Q: The target is the beta subunit of the snaclec GPIb-binding protein from Bothrops jararaca: DCPSDWSPYGGHCYKLFKQRMNWADAENLCAQQRKESHLVSFHSSEEVDFLVLLTFPILGPDLYWTGLSNIWNGCSFEWSDGTKVNYNAWASESECVASKTTDNQWWSFPCTRLQYFVCEFQA

The starting binder is an antibody Fv: VH: QVQLQQSGPRLVRPSQTLSLTCAISGDSITSKLTIWSWIRQSPSRGLEWLGRTAVGFTSVNDYAVSVKSRITVNPDTSRNQFTLQLNSVTPEDTALYYCARLSYDRTQRAWPFDYWGQGTLVTVSS VL: QSALTQPASVSGSPGQSITISCTGTSSDIGGLDTVSWYQQHPDKAPKVLLYEVSKRPSGVSSRFSGSKSGNTASLTISGLQAEDQADYHCSSIFSADRTVFGGGTKLTVL

Co-folded model of the target and the binder:
């Protein structure tokens, strides 16, 4: 069973958070809510329709963070001579994927962008 | 066959509250697929969205900035209807008022205003 | 002034094609991506013709089509008929608390 402020679907519980955060903070907030809670993931068209109905009435046309990203988790870079990495020249920033409330099409943005988000956990 | 049937007074004096009701048949006000709205039309302003209510997963109400301080839209789940209250009316509030359903089309994944009430012409004058 | 601008009137002859424009501002989400078009005959409530730019509900003639380019959405009516004489409104949902209608376009069929 889902907590009273979470919505059940397909054996999972979902909650839209009406606070804009960068991706990392949003993922951390999901983890603080419940063990094994993460930003939402999508696996079927039926789940897509459910998320439209969960989000669009509240937000209108907008975006919310999903759990999809290309962030380098747990990796750190070192120079082979042992010196500290204190200068960066990456050609591109990490990208994170938000879903559009109207039709759940995916858009990628810098992970530092502030977006609403949806958390999910298995009930 | 969804129908939206409006009722309410057609003449309201300045400074009073305009109250209209929209009764829903063929659908439920608690439907997760729908958002229930009030829109008005006047020669000077054309169609003007006023506000909405949705009772679905989470009850929400949202109002246009132009009327936000004076407007309330209330769902009545027991009567399958929703109401508009607009306080402190002036002659500028004279208009043809519509209720309308904004409904999710699963096939096209879009949100049209697909059903409208018949309209209520409300005159605000002394 | 509405955030969506339409011409006040357009006219055409039976059989011709006409286009009604709806000019607004673009954004990442909302704005012109959520444009809908409504037909309104005298003394009647508006009736949806198109939504989300180009999607057409069941029962609406394929003579009605929509597109957008830049900051302008367009409704095109092909094979113009006398019964197409009406007011046409574009609309867009910009946010949960901001839905906007254009000023409307009166179509006259000559």

How does it sit?

A: Every structure and outcome here is a computed prediction, not a laboratory measurement. H: and L: mark the binder's heavy and light chains, each numbered sequentially; unprefixed residues are the target's.

The heavy chain covers a helical patch containing Val52, Leu53, Phe56 and Pro57, while H:Tyr104, H:Arg106 and H:Arg109 engage the acidic Asp49. The light chain meets the region around Pro61, Asp62 and Lys100.

Q: In CDR-L1, L:Gly31 and L:Leu32 make no steady target contact. Is a candidate with L:Gly31→Arg and L:Leu32→Gly predicted to bind worse than the start?

A: Yes, far worse. It has no reliable placement on the target. Moving a glycine may alter the loop's shape, but neither substitution can be blamed alone.

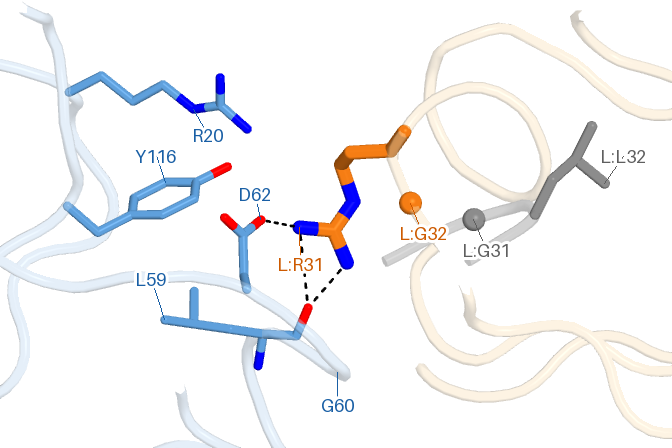
L:Gly31→Arg and L:Leu32→Gly are overlaid near Arg20, Leu59 and Asp62, with old side chains gray, new ones orange and target residues blue. Only one of the repeated predictions is pictured each time, with dashes for its possible hydrogen bonds; the discussion ignores those that don't recur across predictions.

Q: H:Trp111 in CDR-H3 lies against Val52, Leu53 and Phe56. Is H:Trp111→Phe an upgrade or a downgrade?

A: A large predicted downgrade, with no convincing docked arrangement. The smaller ring probably covers this hydrophobic patch less well.

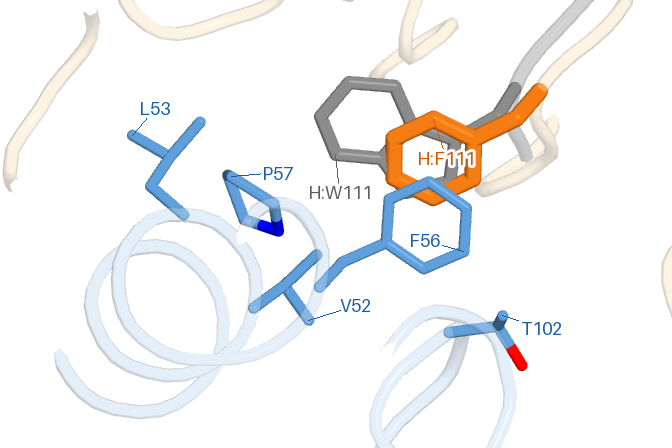
H:Trp111→Phe is shown with Val52, Leu53 and Phe56.

Q: H:Leu102, also in CDR-H3, rests on Phe56. Should H:Leu102→Met go into affinity maturation?

A: It's optional; predicted binding is about the same, and leucine stays. Methionine only grazes Phe56, while H:Trp111 gains Pro57, which may compensate.

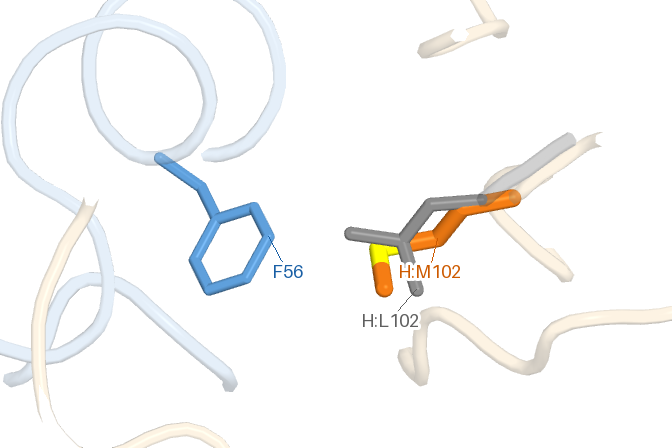
H:Leu102→Met is shown beside Phe56.

Q: H:Phe57 in CDR-H2 touches Ser7, Phe50, Leu53 and Leu54. How does H:Phe57→Leu compare with the running best?

A: It matches closely in predicted affinity and isn't adopted. Leucine loses Ser7 but keeps the hydrophobic partners, which apparently suffices here.

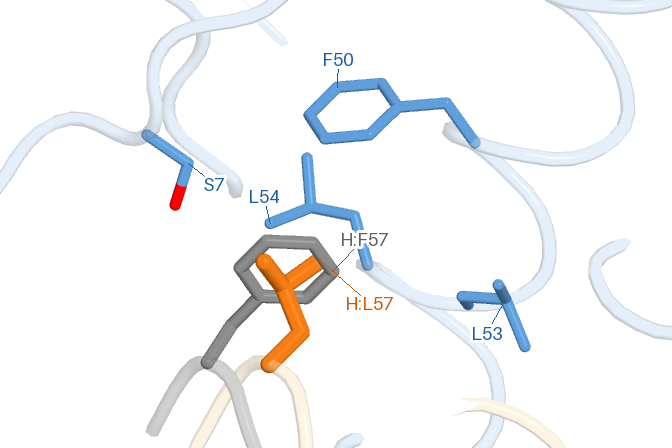
H:Phe57→Leu is shown with Ser7, Phe50, Leu53 and Leu54.

Q: H:Leu33 in CDR-H1 leans on Leu53. Would H:Leu33→Phe hurt the binder's grip?

A: No, it is predicted to improve it, and this becomes the running best. Phenylalanine reaches Asp49 as well as Leu53, and H:Lys32 now meets Leu53 too. The larger ring may fit the helix more snugly.

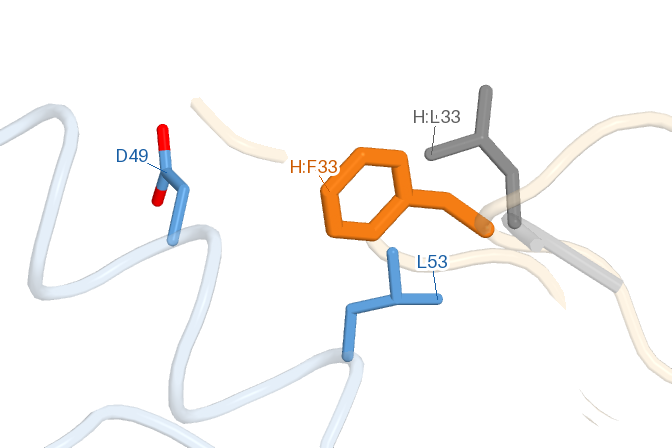
H:Leu33→Phe is shown beside Asp49 and Leu53.

Q: H:Arg52 in CDR-H2 hydrogen-bonds to the backbone of Pro57. Which way does affinity move with H:Arg52→Phe?

A: Sharply downward, in the prediction. The ring sits against Pro57 but cannot donate that hydrogen bond, and nonpolar contact seems a poor replacement.

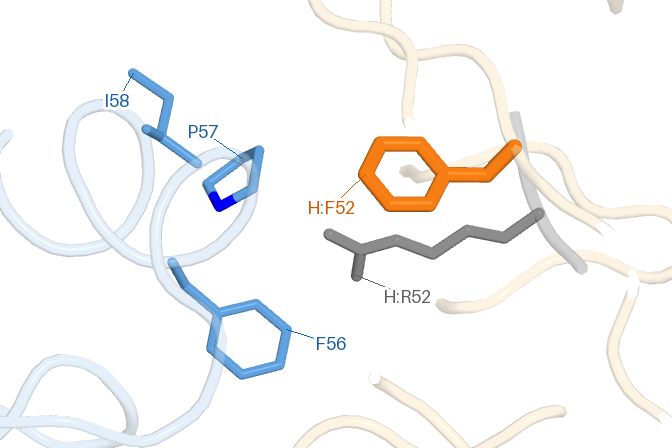
H:Arg52→Phe is shown with Phe56, Pro57 and Ile58.

Q: H:Arg52 holds that bond, while H:Trp111 now touches Val52, Phe56 and Thr102, hydrogen-bonding to Thr102's backbone. Is H:Arg52→Tyr with H:Trp111→Phe worse than the running best?

A: Yes, far worse as modelled, with no trustworthy pose. Both substitutions replace hydrogen-bonding residues, so either could contribute.

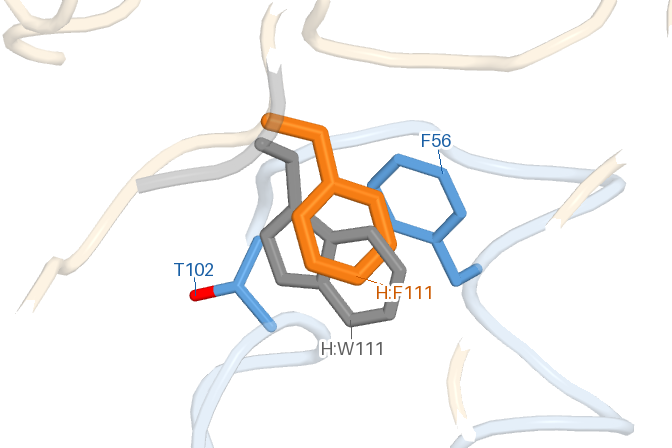
H:Trp111→Phe is overlaid near Phe56 and Thr102.

Q: With the tryptophan making those same contacts, is H:Trp111→Phe alone an upgrade or a downgrade?

A: Again a large predicted downgrade, and the binder's position is uncertain. Losing the indole, with its broad face and NH donor, appears damaging even with H:Arg52 intact.

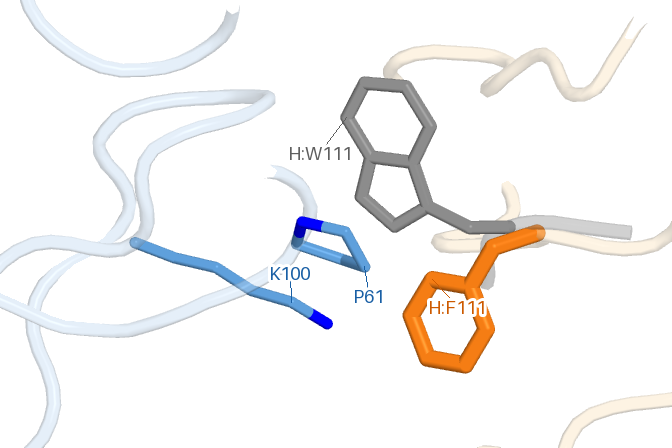
H:Trp111→Phe is overlaid near Pro61 and Lys100.

Q: H:Phe57 now contacts Phe50 and Leu53, and L:Gly31 brushes Trp107. Should H:Phe57→Leu with L:Gly31→Arg go forward?

A: No; the pair is predicted to undermine binding badly. Leucine touches Leu53 and Leu54, arginine forms a salt bridge with Asp62, and H:Phe33 loses Asp49. These contacts don't readily explain so large a drop.

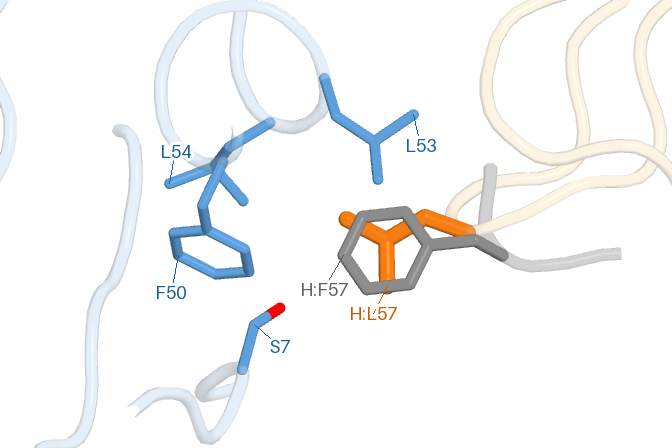
H:Phe57→Leu is shown with Ser7, Phe50, Leu53 and Leu54.

Q: H:Val60 in CDR-H2 just reaches Pro57 and Ile58. How does H:Val60→Tyr compare with the running best?

A: Its predicted affinity falls far short, and no dependable pose emerges. There may be no room for a bulky ring, however light valine's contact looks.

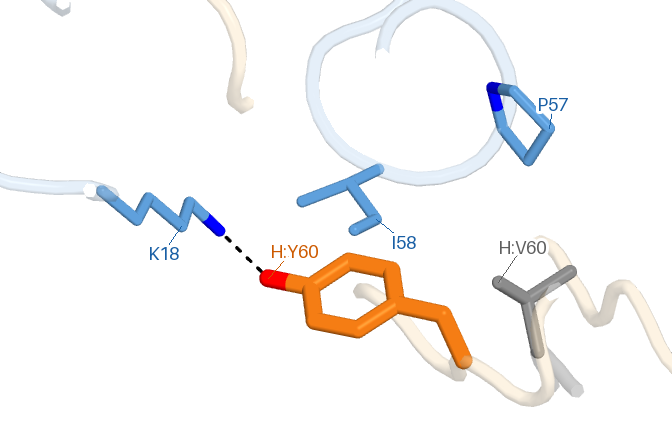
H:Val60→Tyr is shown with Lys18, Pro57 and Ile58.

Q: H:Lys32 in CDR-H1 lies on Leu53, and L:Phe94 in CDR-L3 grazes Pro61. Would H:Lys32→Ile with L:Phe94→Val hurt the grip?

A: No, the modelled grip improves, and both carry forward. Each keeps its predecessor's contact, H:Tyr104 and H:Trp111 regain Leu53, and H:Arg109 hydrogen-bonds to Ser45's backbone, though H:Phe33 loses Asp49. Isoleucine plausibly suits the nonpolar Leu53 better than charged lysine, but the credit can't be divided.

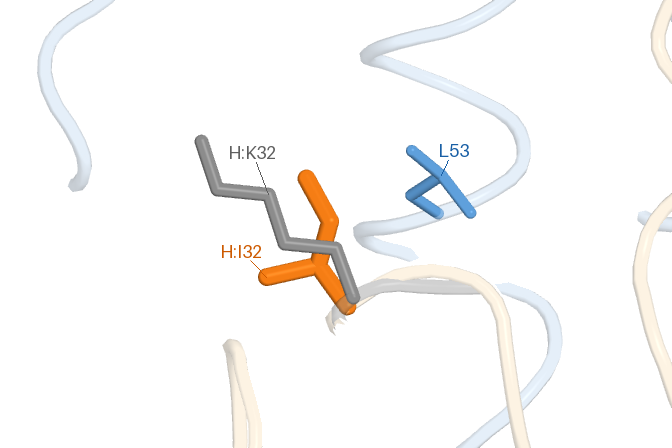
H:Lys32→Ile is shown beside Leu53.

Q: H:Pro112 in CDR-H3 has no lasting target contact. Where does affinity move with H:Pro112→Tyr?

A: Predicted affinity stays put, and proline remains. Tyrosine doesn't engage the target either. Links from L:Glu52 to Thr102 and from L:Lys55 to Asp103 disappear at little apparent cost.

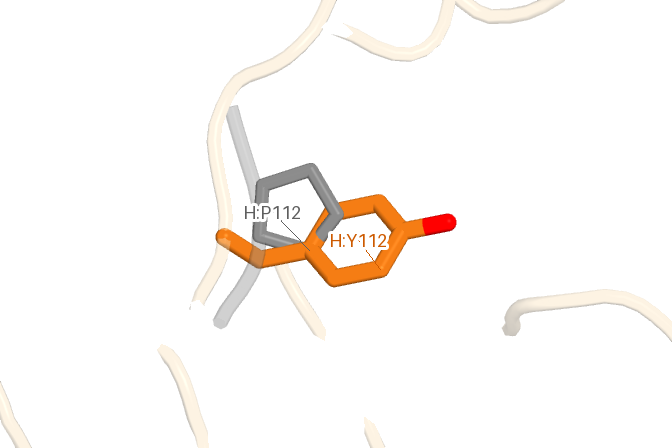
H:Pro112→Tyr is shown with no target residue close enough to draw.

Q: H:Trp111 now covers Val52, Leu53, Phe56 and Thr102, while L:Gly31 skims Trp107. Is H:Trp111→Phe with L:Gly31→Arg worse than the running best?

A: Yes, far worse in predicted binding. Arginine pairs with Asp62, and phenylalanine loses Leu53 while keeping the other partners. Given its earlier showing alone, the smaller ring is the likelier cause.

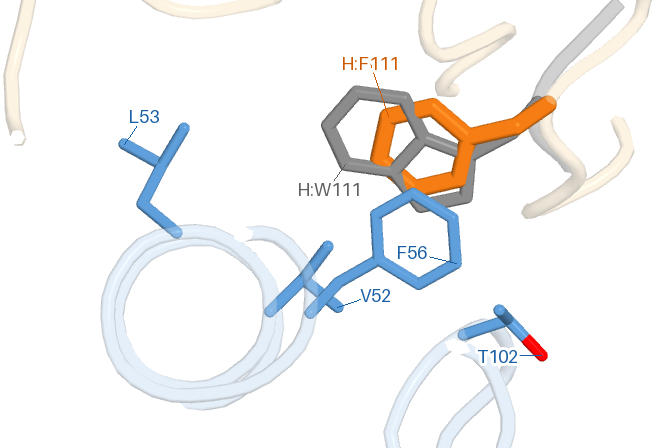
H:Trp111→Phe is shown with Val52, Leu53, Phe56 and Thr102.

Q: H:Thr58 in CDR-H2 contacts Ile58. Is H:Thr58→Val an upgrade or a downgrade?

A: A predicted upgrade, and the new running best. Valine touches Leu54, Pro57 and Ile58, and H:Val60 settles against Pro57. Exchanging a hydroxyl for a methyl keeps the branched shape and probably better suits this hydrophobic surface.

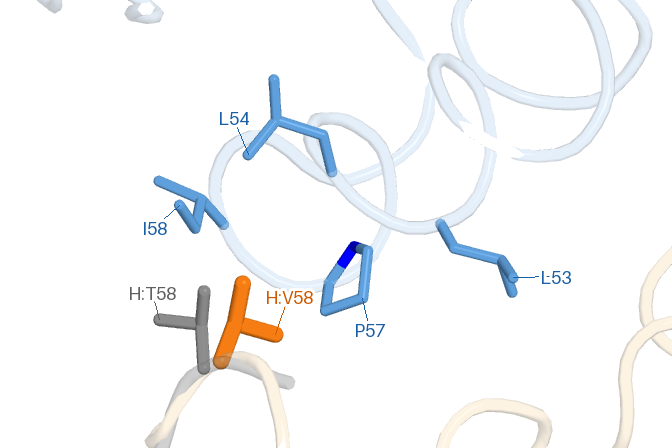
H:Thr58→Val is shown with Leu54, Pro57 and Ile58.

Q: H:Phe57 meets Ser7, Phe50, Leu53 and Leu54, and H:Trp111 still covers Val52, Leu53, Phe56 and Thr102. Should H:Phe57→Met with H:Trp111→Ile go forward?

A: No; predicted binding is far weaker, without a credible pose. Removing both aromatic rings likely leaves the helix poorly covered, though their shares are unresolved.

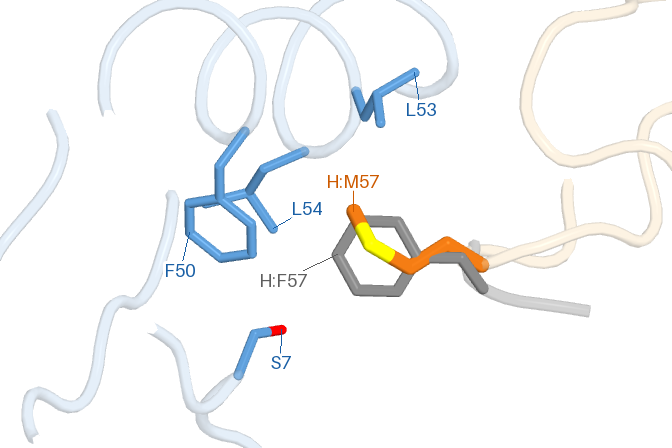
H:Phe57→Met is shown with Ser7, Phe50, Leu53 and Leu54.

Q: H:Ile35 in CDR-H1 rests on Phe56 and Pro57, and L:Ala96 in CDR-L3 skims Pro57 through Gly60. How does H:Ile35→Val with L:Ala96→Tyr compare?

A: It falls short of the running best in predicted affinity. Tyrosine lies against Leu59, while the shorter valine keeps Pro57 but loses Phe56. Either that gap or tyrosine's bulk could be responsible.

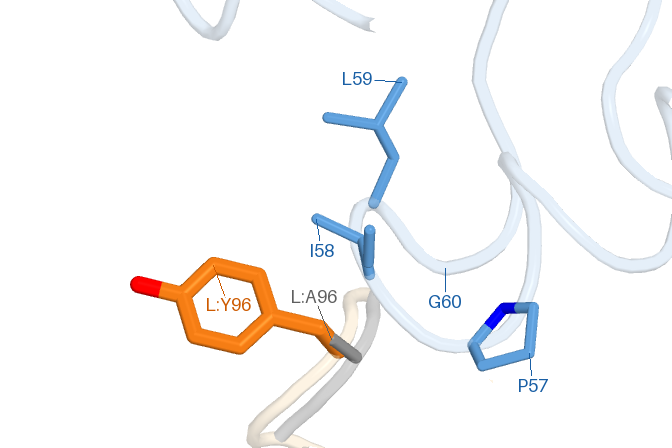
L:Ala96→Tyr is shown with Pro57, Ile58, Leu59 and Gly60.

Q: H:Phe33 touches Leu53. L:Leu32 now nestles among Pro61, Asp62, Leu63 and Trp107, its backbone hydrogen-bonded to Lys100. Would H:Phe33→Leu with L:Leu32→Gly hurt the grip?

A: Yes, it is expected to weaken. H:Leu33 still meets Leu53, but L:Gly32 holds nothing steadily. The emptied light-chain site and the reversal of an earlier gain may both contribute.

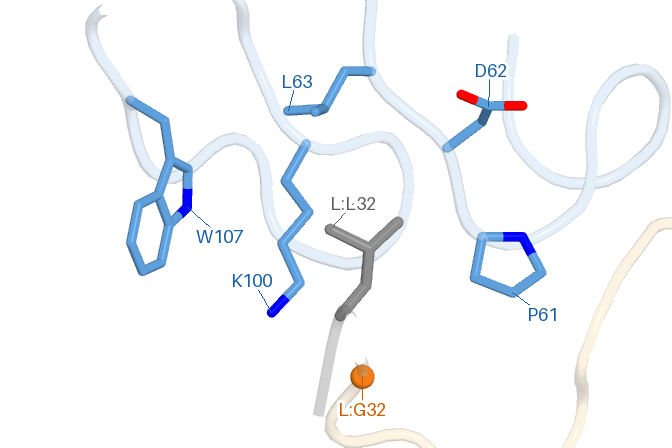
L:Leu32→Gly is shown with Pro61, Asp62, Leu63, Lys100 and Trp107.

Q: H:Ala110 in CDR-H3 lightly contacts Thr102, as L:Gly31 does Trp107. Which way does affinity move with H:Ala110→Gly and L:Gly31→Arg?

A: Slightly upward, as computed, so both are kept. Glycine brushes Thr102 and Asp103, arginine forms a salt bridge with Asp62, and the backbone bond to Lys100 passes from L:Leu32 to L:Asp33. The bridge may help, but it also appears in much poorer candidates, so neither substitution earns sole credit.

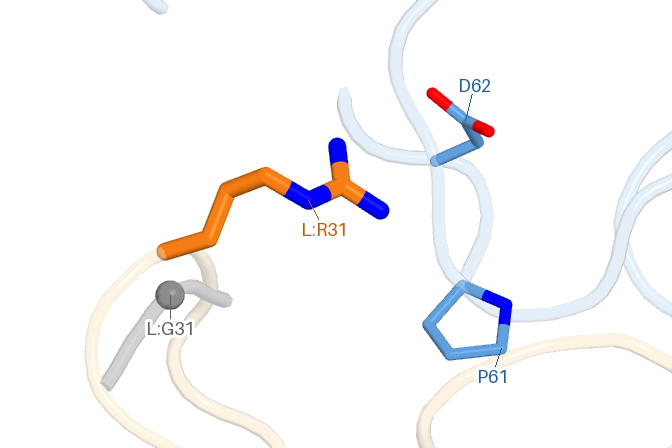
L:Gly31→Arg is shown beside Pro61 and Asp62.

Q: H:Tyr104 in CDR-H3 hydrogen-bonds to Asp49 and lies against it, Val52 and Leu53. L:Ala96 grazes Ile58 through Gly60. Is H:Tyr104→Arg with L:Ala96→Asn worse than the running best?

A: Yes, far worse by prediction, with no well-defined placement. Arginine could complement Asp49's charge yet probably can't replace the ring against the helix. Asparagine's part isn't isolated.

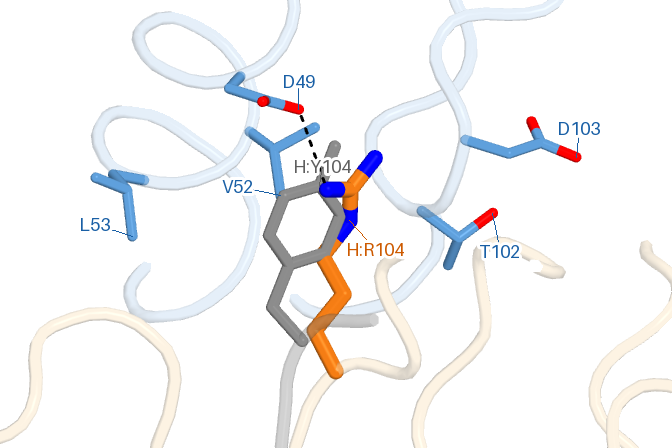
H:Tyr104→Arg is shown with Asp49, Val52 and Leu53.

Q: Which design is best overall?

A: The one carrying H:Lys32→Ile, H:Leu33→Phe, H:Thr58→Val, H:Ala110→Gly, L:Gly31→Arg and L:Phe94→Val. It is predicted to bind far better than the start, through a confidently modelled interface. Its sequence is: VH: QVQLQQSGPRLVRPSQTLSLTCAISGDSITSIFTIWSWIRQSPSRGLEWLGRTAVGFVSVNDYAVSVKSRITVNPDTSRNQFTLQLNSVTPEDTALYYCARLSYDRTQRGWPFDYWGQGTLVTVSS VL: QSALTQPASVSGSPGQSITISCTGTSSDIGRLDTVSWYQQHPDKAPKVLLYEVSKRPSGVSSRFSGSKSGNTASLTISGLQAEDQADYHCSSIVSADRTVFGGGTKLTVL

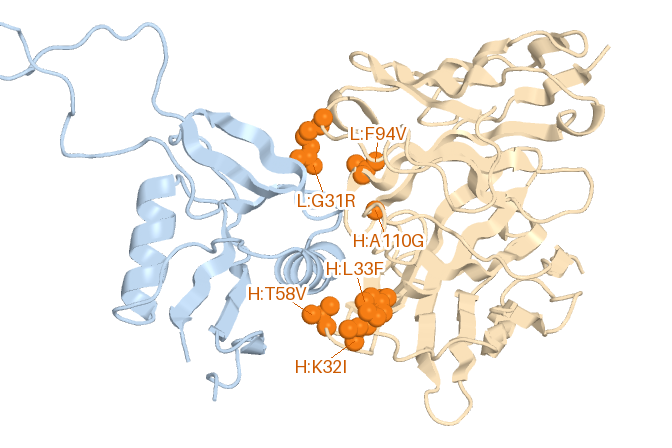
The final complex shows the target in pale blue, the binder in pale orange and side chains differing from the start as orange spheres.

Q: What does this target want from a binder?

A: The predictions favor close hydrophobic coverage from Phe50 to Ile58: tryptophan at H:111, phenylalanine at H:33 and valine at H:58. Isoleucines at H:32 and H:35 and tyrosine at H:104 also look useful, though only on evidence from paired substitutions. The same goes for leucine at L:32, beside Pro61 and Trp107. H:57 suits a sizeable hydrophobic residue, most safely phenylalanine.

Around that core, the favored design keeps polar partners: H:Arg52 for the backbone of Pro57, H:Tyr104 and H:Arg109 for Asp49 and, more tentatively, L:Arg31 for Asp62. The predictions argue against shrinking H:Trp111, trading H:Arg52 for an aromatic, placing a bulky ring at H:60, or counting on a new salt bridge to make up for lost packing.